The target was a GIY-YIG domain-containing protein from Actinomycetes, possibly one domain of a longer chain. The GIY-YIG fold is best known from nucleases. The binder was an 85-residue minibinder made of three helices, and each variant below was built on the best design available when it was made, called here the parent sequence.

Target sequence: MTALHLSMRPLRLVPWMVRAVIPAGHIGTYALRRGGGVTYIGRSDDLRRRLIVHAASDRADFFTYDLHRTSVQAYEVESALFHILAGEVTNQIHPAAPAHSGAICPFCRVVAVAALSERINFRNYPSHAA

Starting binder sequence, the first parent: MSEAARVLNRAMDDLIYLVFEFFGGRMSLEEYEEEHEAAFKRFLRELRKVEEMDEEERASLRRIMRAFKLMKLYIEFEKRRRARQ

Modelled complex:
């Protein structure tokens, strides 16, 4: 029953698979996987091209992805994954907003509030610092 | 793979899936909130069955707890933002 496990199905990170599932020139986001976990995340205005480069570089064994109508939507997903997977992924530089978009990461303020709230003991979720 | 690693990996994968569905526009705020709480409760139930964790697994647990908390806070901010409109 798929309701017990909501994860995406990973696909092999090889050029033929990427070409089979991703239209050329399409905006998207991705998560690269090795060793059972996500190791790298990103976005691209040409997702197929980006993932073929990663496959050629043997960056990971598998990937998951999503396609987006706008670069701002892709930026929002990339930003969410960056913050959520901090410490799990090799990404070190915060995602850049799409050129001329004026987009602001929706999570940077949340992260600042979360850091403050760790000094205030919340009962619903254990502090990761404690 | 240890039982701890299996439980931790599943929880993170469930959260990543929900993030893709929500920001990808396939899940409403209300649906996300329900699925988030369900995923977190499932995680806690499975976690109670785990008898041992090594240091890497304990660090992963801390990261996963932080990840769930971060999305919870984001959703609370988004709810307040929508209520003001």
């Amino acid at each position: 029953m798929t309701a017990l496990h909501l994860s995406m199905r990973p696909l092999r990170l090889v050029p033929w698979m990427v070409r089979a599932v991703i239209p050329a020139g399409h905006i998207g986001t991705y998560a690269l996987r090795r060793g059972g976990g996500v190791t790298y995340i990103g976005r691209s205005d040409d997702l197929r091209r980006r993932l073929i480069v990663h496959a050629a570089s043997d960056r990971a064994d598998f990937f998951t992805y999503d396609l987006h109508r706008t670069s701002v939507q892709a930026y929002e997903v990339e930003s969410a994954l960056f913050h959520i997977l901090a410490g799990e992924v090799t990404n070190q530089i915060h995602p850049a907003a799409p050129a001329h978009s004026g987009a602001i990461c929706p999570f940077c303020r949340v992260v600042a509030v979360a850091a403050l709230s760790e000094r205030i003991n919340f009962r619903n979720y254990p502090s990761h610092a404690a | 793979m240890s039982e701890a690693a299996r439980v931790l990996n599943r929880a993170m994968d469930d959260l990543i899936y929900l993030v893709f569905e929500f920001f990808g526009g396939r899940m409403s705020l209300e649906e996300y909130e329900e699925e988030h709480e369900a995923a977190f409760k499932r995680f806690l139930r499975e976690l109670r069955k785990v008898e041992e964790m090594d240091e890497e697994e304990r660090a992963s647990l801390r990261r996963i707890m932080r990840a769930f908390k971060l999305m919870k806070l984001y959703i609370e901010f988004e709810k307040r933002r929508r209520a003001r409109q």

Structures and outcomes alike were computed by a structural model; the effects described are likely, but none has been tested in the laboratory.

The site on the target was a greasy groove with a charged rim. Its floor came largely from two helices, one carrying V77, A80, L81, I84 and L85 and the other V110, V111, V113 and A114, with F107 in a loop beside them. Around it sat M8, the strand residues T29, Y30, T64 and Y65, and three charges: R33, D66 and E88. The binder covered this groove with helices 1 and 3. Its helix 2 lay mostly away from the target, apart from F40 against the target's Y125.

The first variant carried two swaps in helix 1, D13→Y and Y17→F. In the parent sequence, D13 formed a salt bridge with the target's R33, and Y17 rested against M8. Binding of this binder to the target, given both swaps, was predicted to drop sharply, and the parent stayed as it was. The model found no reliable placement for the new side chains. Tyrosine has no negative charge to offer R33, which probably hurt, though the pair was never separated.

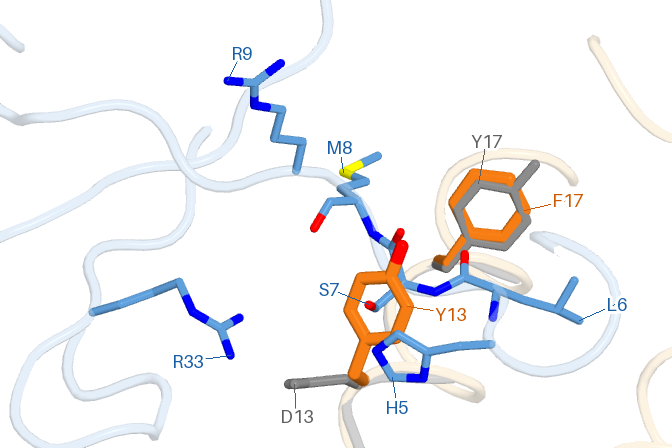
D13→Y and Y17→F, with the old side chains in gray, the new ones in orange and target residues including M8 and R33 in blue, the variant laid onto the parent's pose. Each close-up shows one of several predicted models, with close polar atoms joined by dashes; the text goes by what most predictions agree on, which may be fewer bonds.

The next variant combined D13→Y with H36→T in helix 2 and K69→E in helix 3. D13 again held R33, H36 had no steady contact with the target, and K69 lay against Y125. The predicted call was that the three together greatly reduced binding, so the parent was kept. Again no trustworthy docked arrangement emerged. Loss of the charge facing R33 was a plausible contributor, but K69→E also reversed a charge, and the two effects could not be told apart.

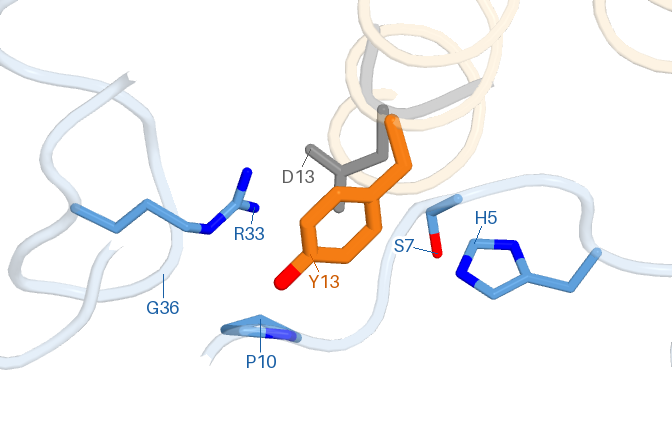
D13→Y, the variant laid onto the parent's pose, near the target's H5, P10 and R33.

Another variant took R26→K in the loop after helix 1, H36→R in helix 2 and K72→P in helix 3. R26 made a salt bridge with the target's D66, H36 touched nothing steadily, and K72 only grazed Y125. This trio was strongly unfavorable for binding, by the model's prediction, and was not carried forward. The binder docked differently: K26 had no lasting contact, R36 brushed M1, and P72 sat against T2. Proline fits poorly inside a helix, so K72→P may have disturbed helix 3, but the changed pose left the blame unassigned.

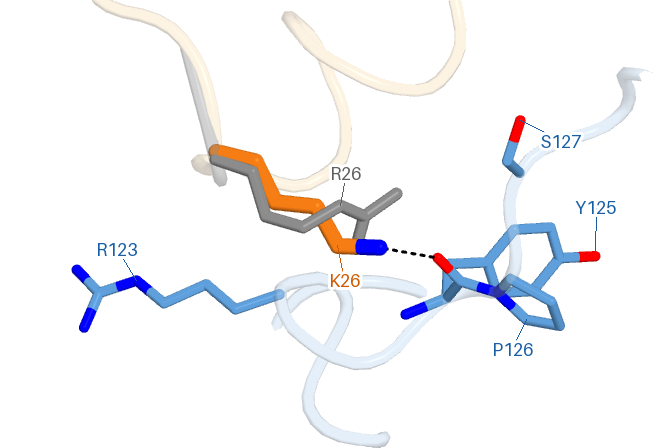
R26→K, the old binder laid onto the new pose, near the target's R123, Y125 and P126.

Y17→K and F23→L came next, both in helix 1. Y17 rested on M8. F23 did more: its side chain filled a pocket formed by V77, A80 and F107, while its backbone hydrogen-bonded to Q73. The pair appeared, on prediction, to impair binding to the target badly, and the parent sequence stood. Neither new residue could be placed with confidence. Leucine is smaller than phenylalanine and not aromatic, so it may have filled the pocket less well, although the lysine arrived with it.

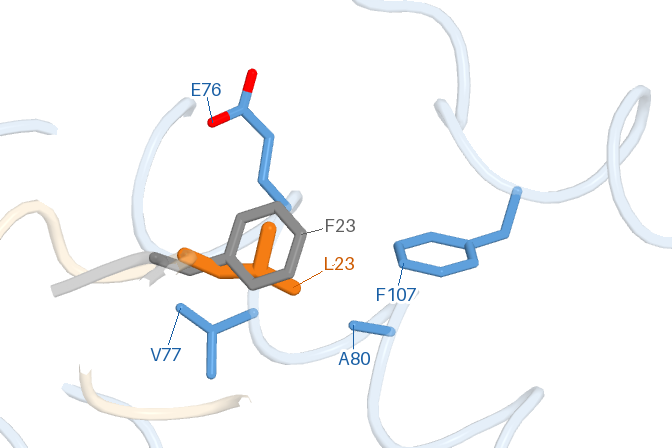
F23→L, the variant laid onto the parent's pose, beside the target's V77, A80 and F107.

I16→Y in helix 1 was paired with R63→Y in helix 3. I16 lay on L85, and R63 covered G87 and E88 while forming a salt bridge with E88. Binding of this binder to the target, given the two tyrosines, was predicted to fall steeply, leaving the parent unchanged. The modelled complex was too uncertain to show replacement contacts. An uncharged tyrosine could not restore the salt bridge to E88, a likely part of the cost, while the bulkier residue at 16 remained a second suspect.

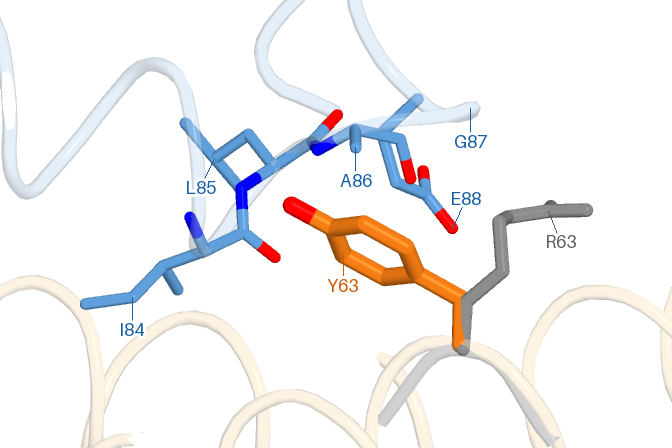
R63→Y, the variant laid onto the parent's pose, near the target's L85, G87 and E88.

Helix 1 was also changed by Y17→R together with F20→L. Y17 touched M8, and F20 reached M8, D66, V77 and L81. The predicted call on the pair: binding much reduced, with no change of parent. The model did not commit to a docked position for either residue. Leucine's smaller surface may have given up some of what F20 covered, but the swap at 17 also put a positive charge where a tyrosine had been.

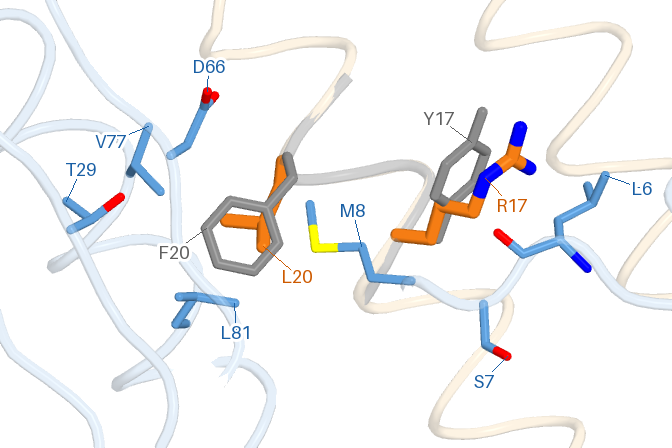
F20→L and Y17→R, the variant laid onto the parent's pose, around the target's M8, D66, V77 and L81.

A further variant placed F20→R beside F23→L. These two phenylalanines together covered M8, D66, V77, L81, A80 and F107, and F23 added its backbone hydrogen bond to Q73. The double swap was predicted to be highly unfavorable for binding, and the parent was retained. No dependable interface came out of the model. Two aromatic side chains had gone from neighboring greasy pockets at once, which probably mattered, but the result did not say which loss was worse.

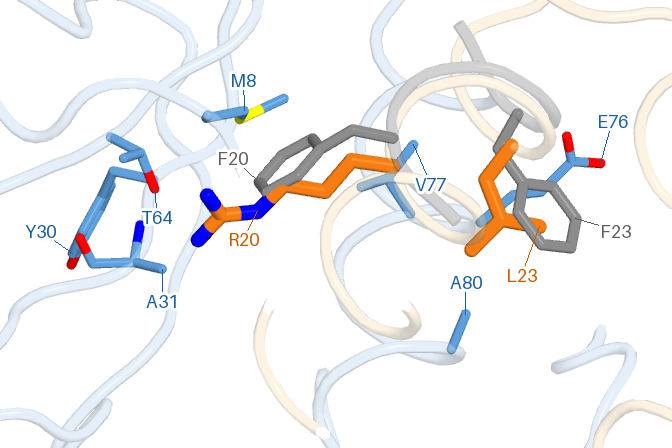
F20→R and F23→L, the variant laid onto the parent's pose, near the target's M8, T64, V77 and A80.

E51→I, in a loop, was tried with F77→M, near the end of helix 3. E51 had no steady contact with the target; F77 packed against V110 and V113. The pair appeared to improve binding to the target in the model's ranking, and both swaps were carried forward into a new parent. M77 kept V110 and V113 and added R109, while V19 gained L81. Methionine is long, flexible and greasy, which may have suited this patch. I51 still touched nothing, so any part it played was not visible in the contacts.

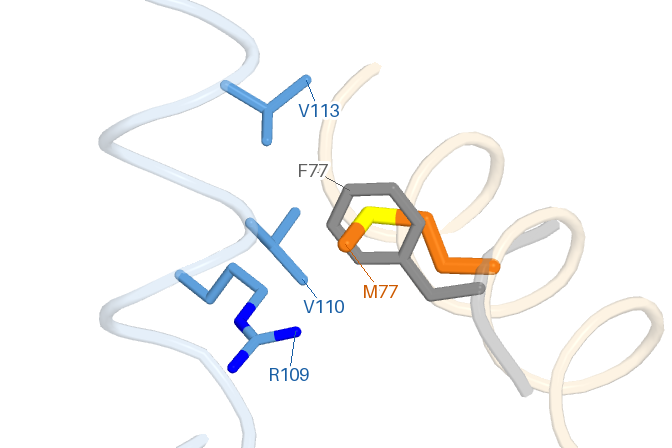
F77→M beside the target's R109, V110 and V113.

On that parent, F20→R was paired with I64→V in helix 3. F20 now lay against D66, V77 and L81, and I64 had no steady contact. Binding of this binder to the target, given these swaps, was predicted to drop by a wide margin, and the parent held. The pose shifted and R20 found no stable partner. N9 lost its hydrogen bond to the backbone of G36, M12 came away from E88, and I16 from V38. A charged arginine was probably a poor replacement for phenylalanine against V77 and L81.

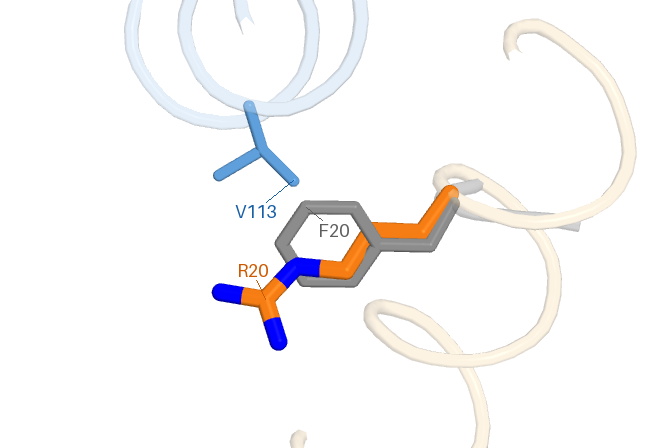
F20→R, the old binder laid onto the new pose, with the target's V113 drawn.

D13→F and R26→N removed a charge from each end of helix 1's contact with the rim. D13 had paired with R33, and R26 with D66. The predicted call was reduced binding, a plain loss, and neither swap was kept. F13 packed on M8 and P10, while N26 scarcely met D66. F20 gained T29 and F23 gained E76, but the binder's E21 now sat close to D66, negative against negative. The likeliest reading was that new greasy contact did not repay two lost salt bridges.

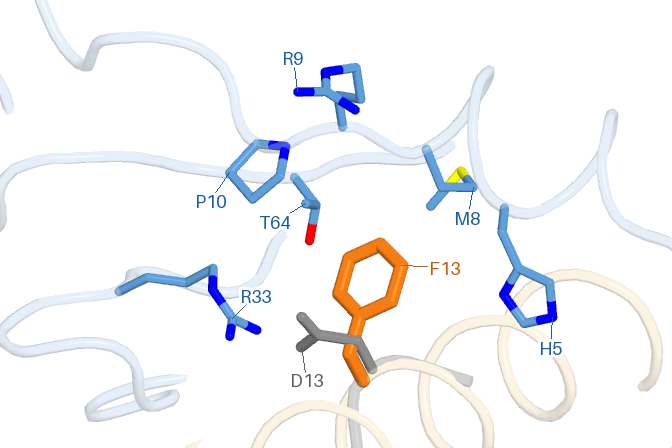
D13→F near the target's M8, P10 and R33.

F20→R returned, this time with M12→R, one turn or so before it in the numbering of helix 1. M12 packed on L85 and E88; F20 lay on D66, V77 and L81. The two arginines were predicted to be favorable for binding, and both passed into the parent sequence. R12 kept its old contacts and added a salt bridge with E88. R20 packed on M8, T64, Y65 and D66 and hydrogen-bonded to T64. Opposite charges at R12 and E88 offered a sensible partial explanation, though the swaps were not tested apart on this parent.

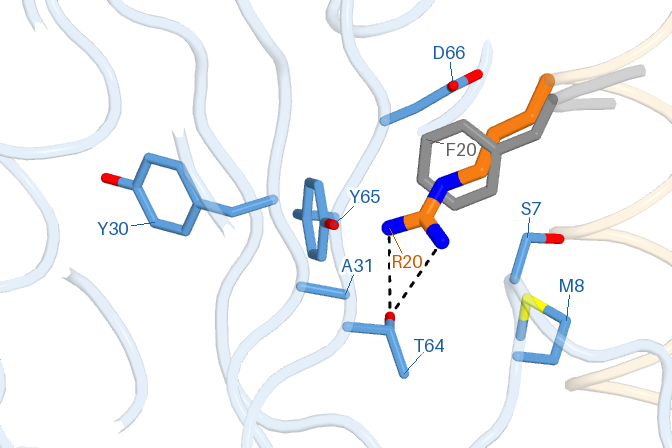
F20→R near the target's M8, T64, Y65 and D66.

L15→I and Y17→Q followed in helix 1. L15 packed on I84, and Y17 lay on H5 and M8. Together they appeared to have no real effect on predicted binding to the target, so the parent was left alone. I15 only skimmed I84, and Q17 moved to L4. R20 gained a salt bridge with D66 and a hydrogen bond to the backbone of Y65, but N9 lost G36, R12 lost L85 and D13 lost M8. These gains and losses may have roughly cancelled.

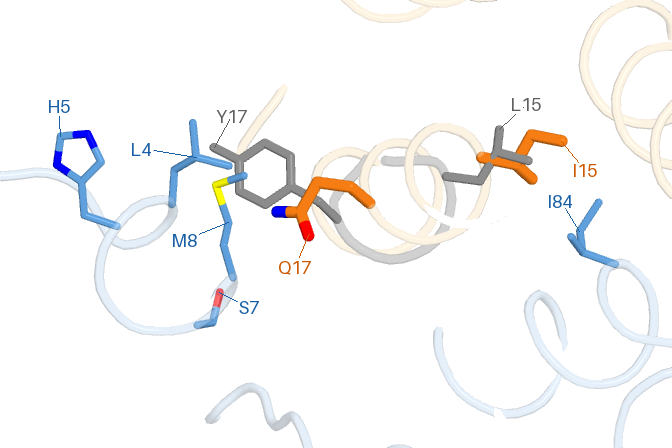
Y17→Q and L15→I near the target's L4, H5, M8 and I84.

Position 20 changed again in a triple: R20→W, I64→V and Y74→F. R20 held M8, T64, Y65 and D66, with its hydrogen bond to T64; I64 was without steady contact; Y74, in helix 3, packed on F107 and V110. Binding of this binder to the target, given all three, was predicted to rise, and the triple became part of the parent. W20 kept the four packing contacts, added Y30, and hydrogen-bonded to T29 instead of T64. F74 kept F107 and V110, and F23 regained its backbone bond to Q73. Tryptophan's large aromatic surface probably suited this mixed patch, but the credit belonged to the set.

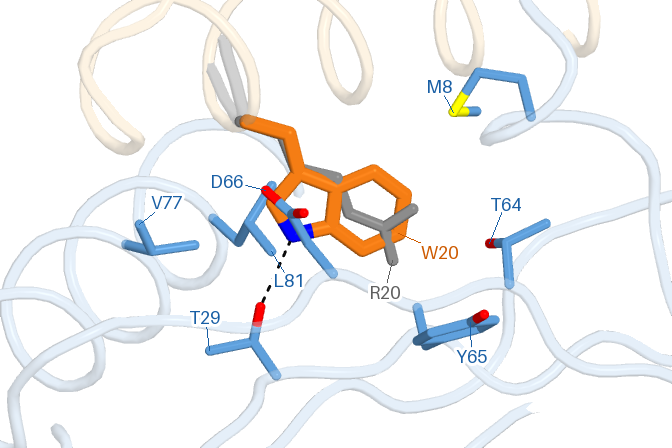
R20→W near the target's M8, T29, T64, Y65 and D66.

D14→R in helix 1 and L61→Y in helix 3 were tried as a pair. Neither original residue made steady contact with the target. The predicted call: nothing much happened to binding, and the parent remained. Both replacements also stayed clear of the target. With no contact made or lost, a level result was unsurprising, even with a charge reversed at 14.

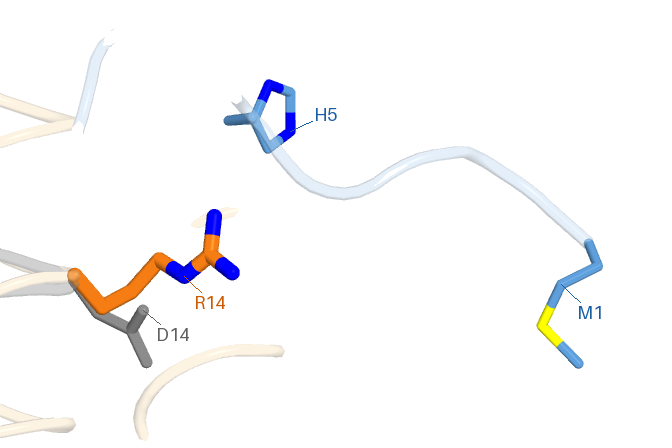
D14→R near the target's M1 and H5.

Another triple joined R12→Q, R58→L and F74→I. R12 packed on L85 and E88 and held E88 by a salt bridge; R58 touched nothing steadily; F74 covered F107 and V110. The set was very unfavorable for binding by prediction, and none of it was adopted. Q12 kept its packing and hydrogen-bonded to E88, and I74 still met F107 and V110. V19 lost V77, L73 lost V113, and M77 lost R109. Losing the positive charge opposite E88 was a probable cost, but these modest contact changes did not fully explain so large a fall.

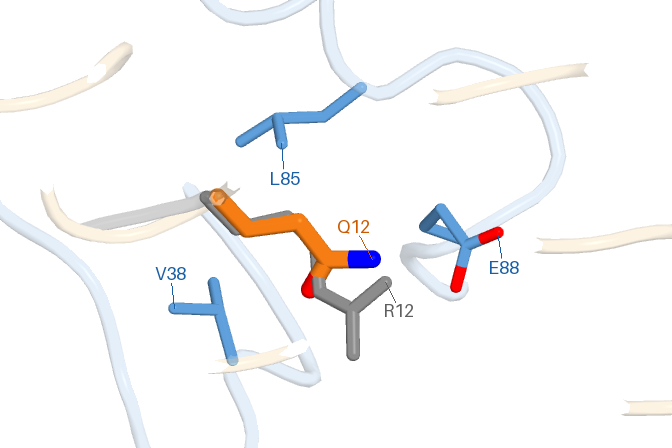
R12→Q near the target's V38, L85 and E88.

F74→Y and M77→H altered neighboring parts of helix 3. F74 rested on F107 and V110; M77 on R109, V110 and V113. The two appeared to impair predicted binding to the target, plainly though not drastically, and the parent was kept. Y74 added P106, but H77 kept only V110. W20 gained V77 and L81, while D13 and I16 both left M8. Histidine is more polar than methionine, which probably suited the valines less.

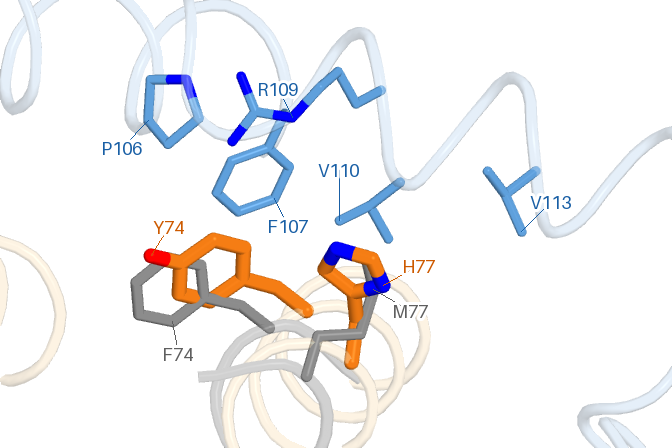
F74→Y and M77→H near the target's P106, F107, R109, V110 and V113.

Y17→S was combined with R42→M in helix 2 and M65→Q in helix 3. Y17 lay on H5 and M8; the other two had no steady target contact. Binding of this binder to the target, given the three swaps, was predicted to stay about level, so the parent did not change. S17 still met M8 but lost H5, and positions 42 and 65 remained out of reach. The small serine apparently gave up little that this parent depended on.

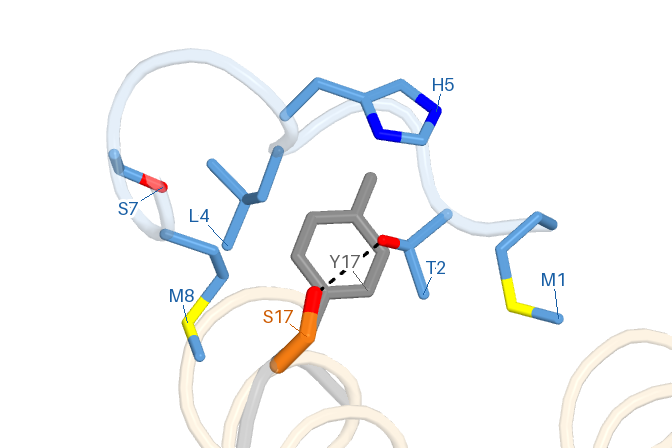
Y17→S near the target's L4, H5 and M8.

E35→R in helix 2 was joined by F74→W in helix 3. E35 had no steady contact, and F74 packed on F107 and V110. The predicted call was no clear effect on binding, and neither swap was taken up. W74 held the same two residues and hydrogen-bonded to the backbone of P106, while F23 lost its backbone bond to Q73. One bond gained and one lost may have balanced out.

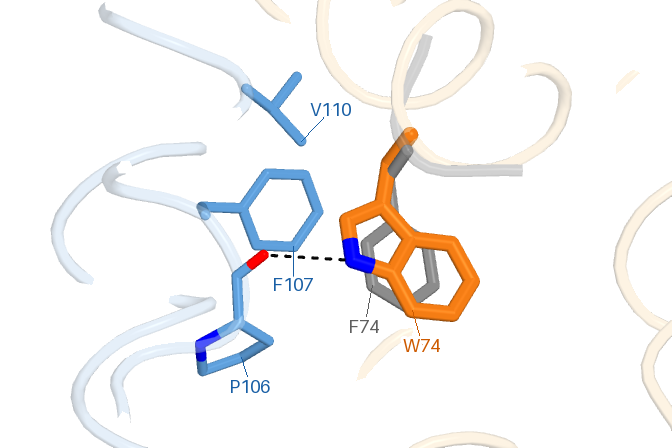
F74→W near the target's P106, F107 and V110.

The best design overall was therefore the parent carrying M12→R, F20→W, E51→I, I64→V, Y74→F and F77→M, predicted to be far better than the starting binder.

Final binder sequence: MSEAARVLNRARDDLIYLVWEFFGGRMSLEEYEEEHEAAFKRFLRELRKVIEMDEEERASLRRVMRAFKLMKLFIEMEKRRRARQ

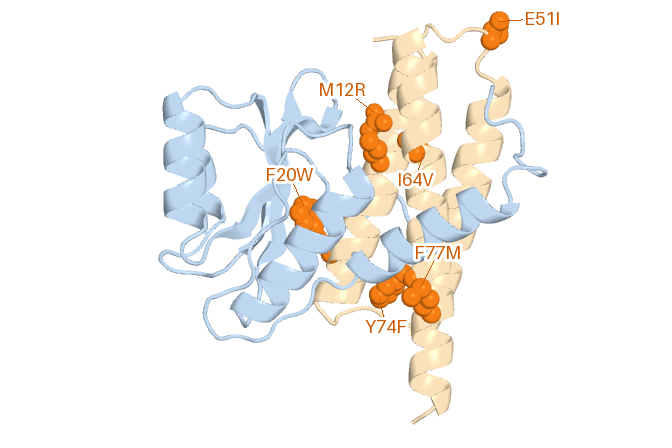
The whole final complex, target in pale blue and binder in pale orange, with side chains that differ from the start shown as orange spheres.

What this target wanted, as far as the predictions went, was a greasy core held in place by matched charges. F23 sat at the center of that core, against V77, A80, P106 and F107. Leucine there lost heavily both times, though always beside another swap, so the predictions favored keeping the phenylalanine. Position 20 favored tryptophan, which bridged M8, Y30 and the T64 to D66 strand. Arginine there did well only alongside M12→R, so its value seemed to depend on its surroundings.

On the rim, the predictions favored an acid at 13 for R33, and arginines at 12 and 63 for E88 and at 26 for D66. Every variant that gave up one of these charges, or shortened R26 to lysine, fell. All did so in company, so the size of each contribution remained open.

Helix 3 needed greasy side chains facing I84 and the V110 to A114 helix: A67, L70, M71 and L73 filled that role and were never varied. Position 74 seemed to suit a flat aromatic residue, with phenylalanine in the best design and tryptophan about level. Position 77 favored methionine, with histidine a doubtful choice. Position 17 was forgiving in the later parents, where glutamine and serine held level, despite earlier losses in mixed variants.

The predictions advised against stripping charges from the rim, shrinking F23, or putting proline in the middle of helix 3. Positions away from the target, such as 14, 35, 42, 61 and 65, looked freer to change.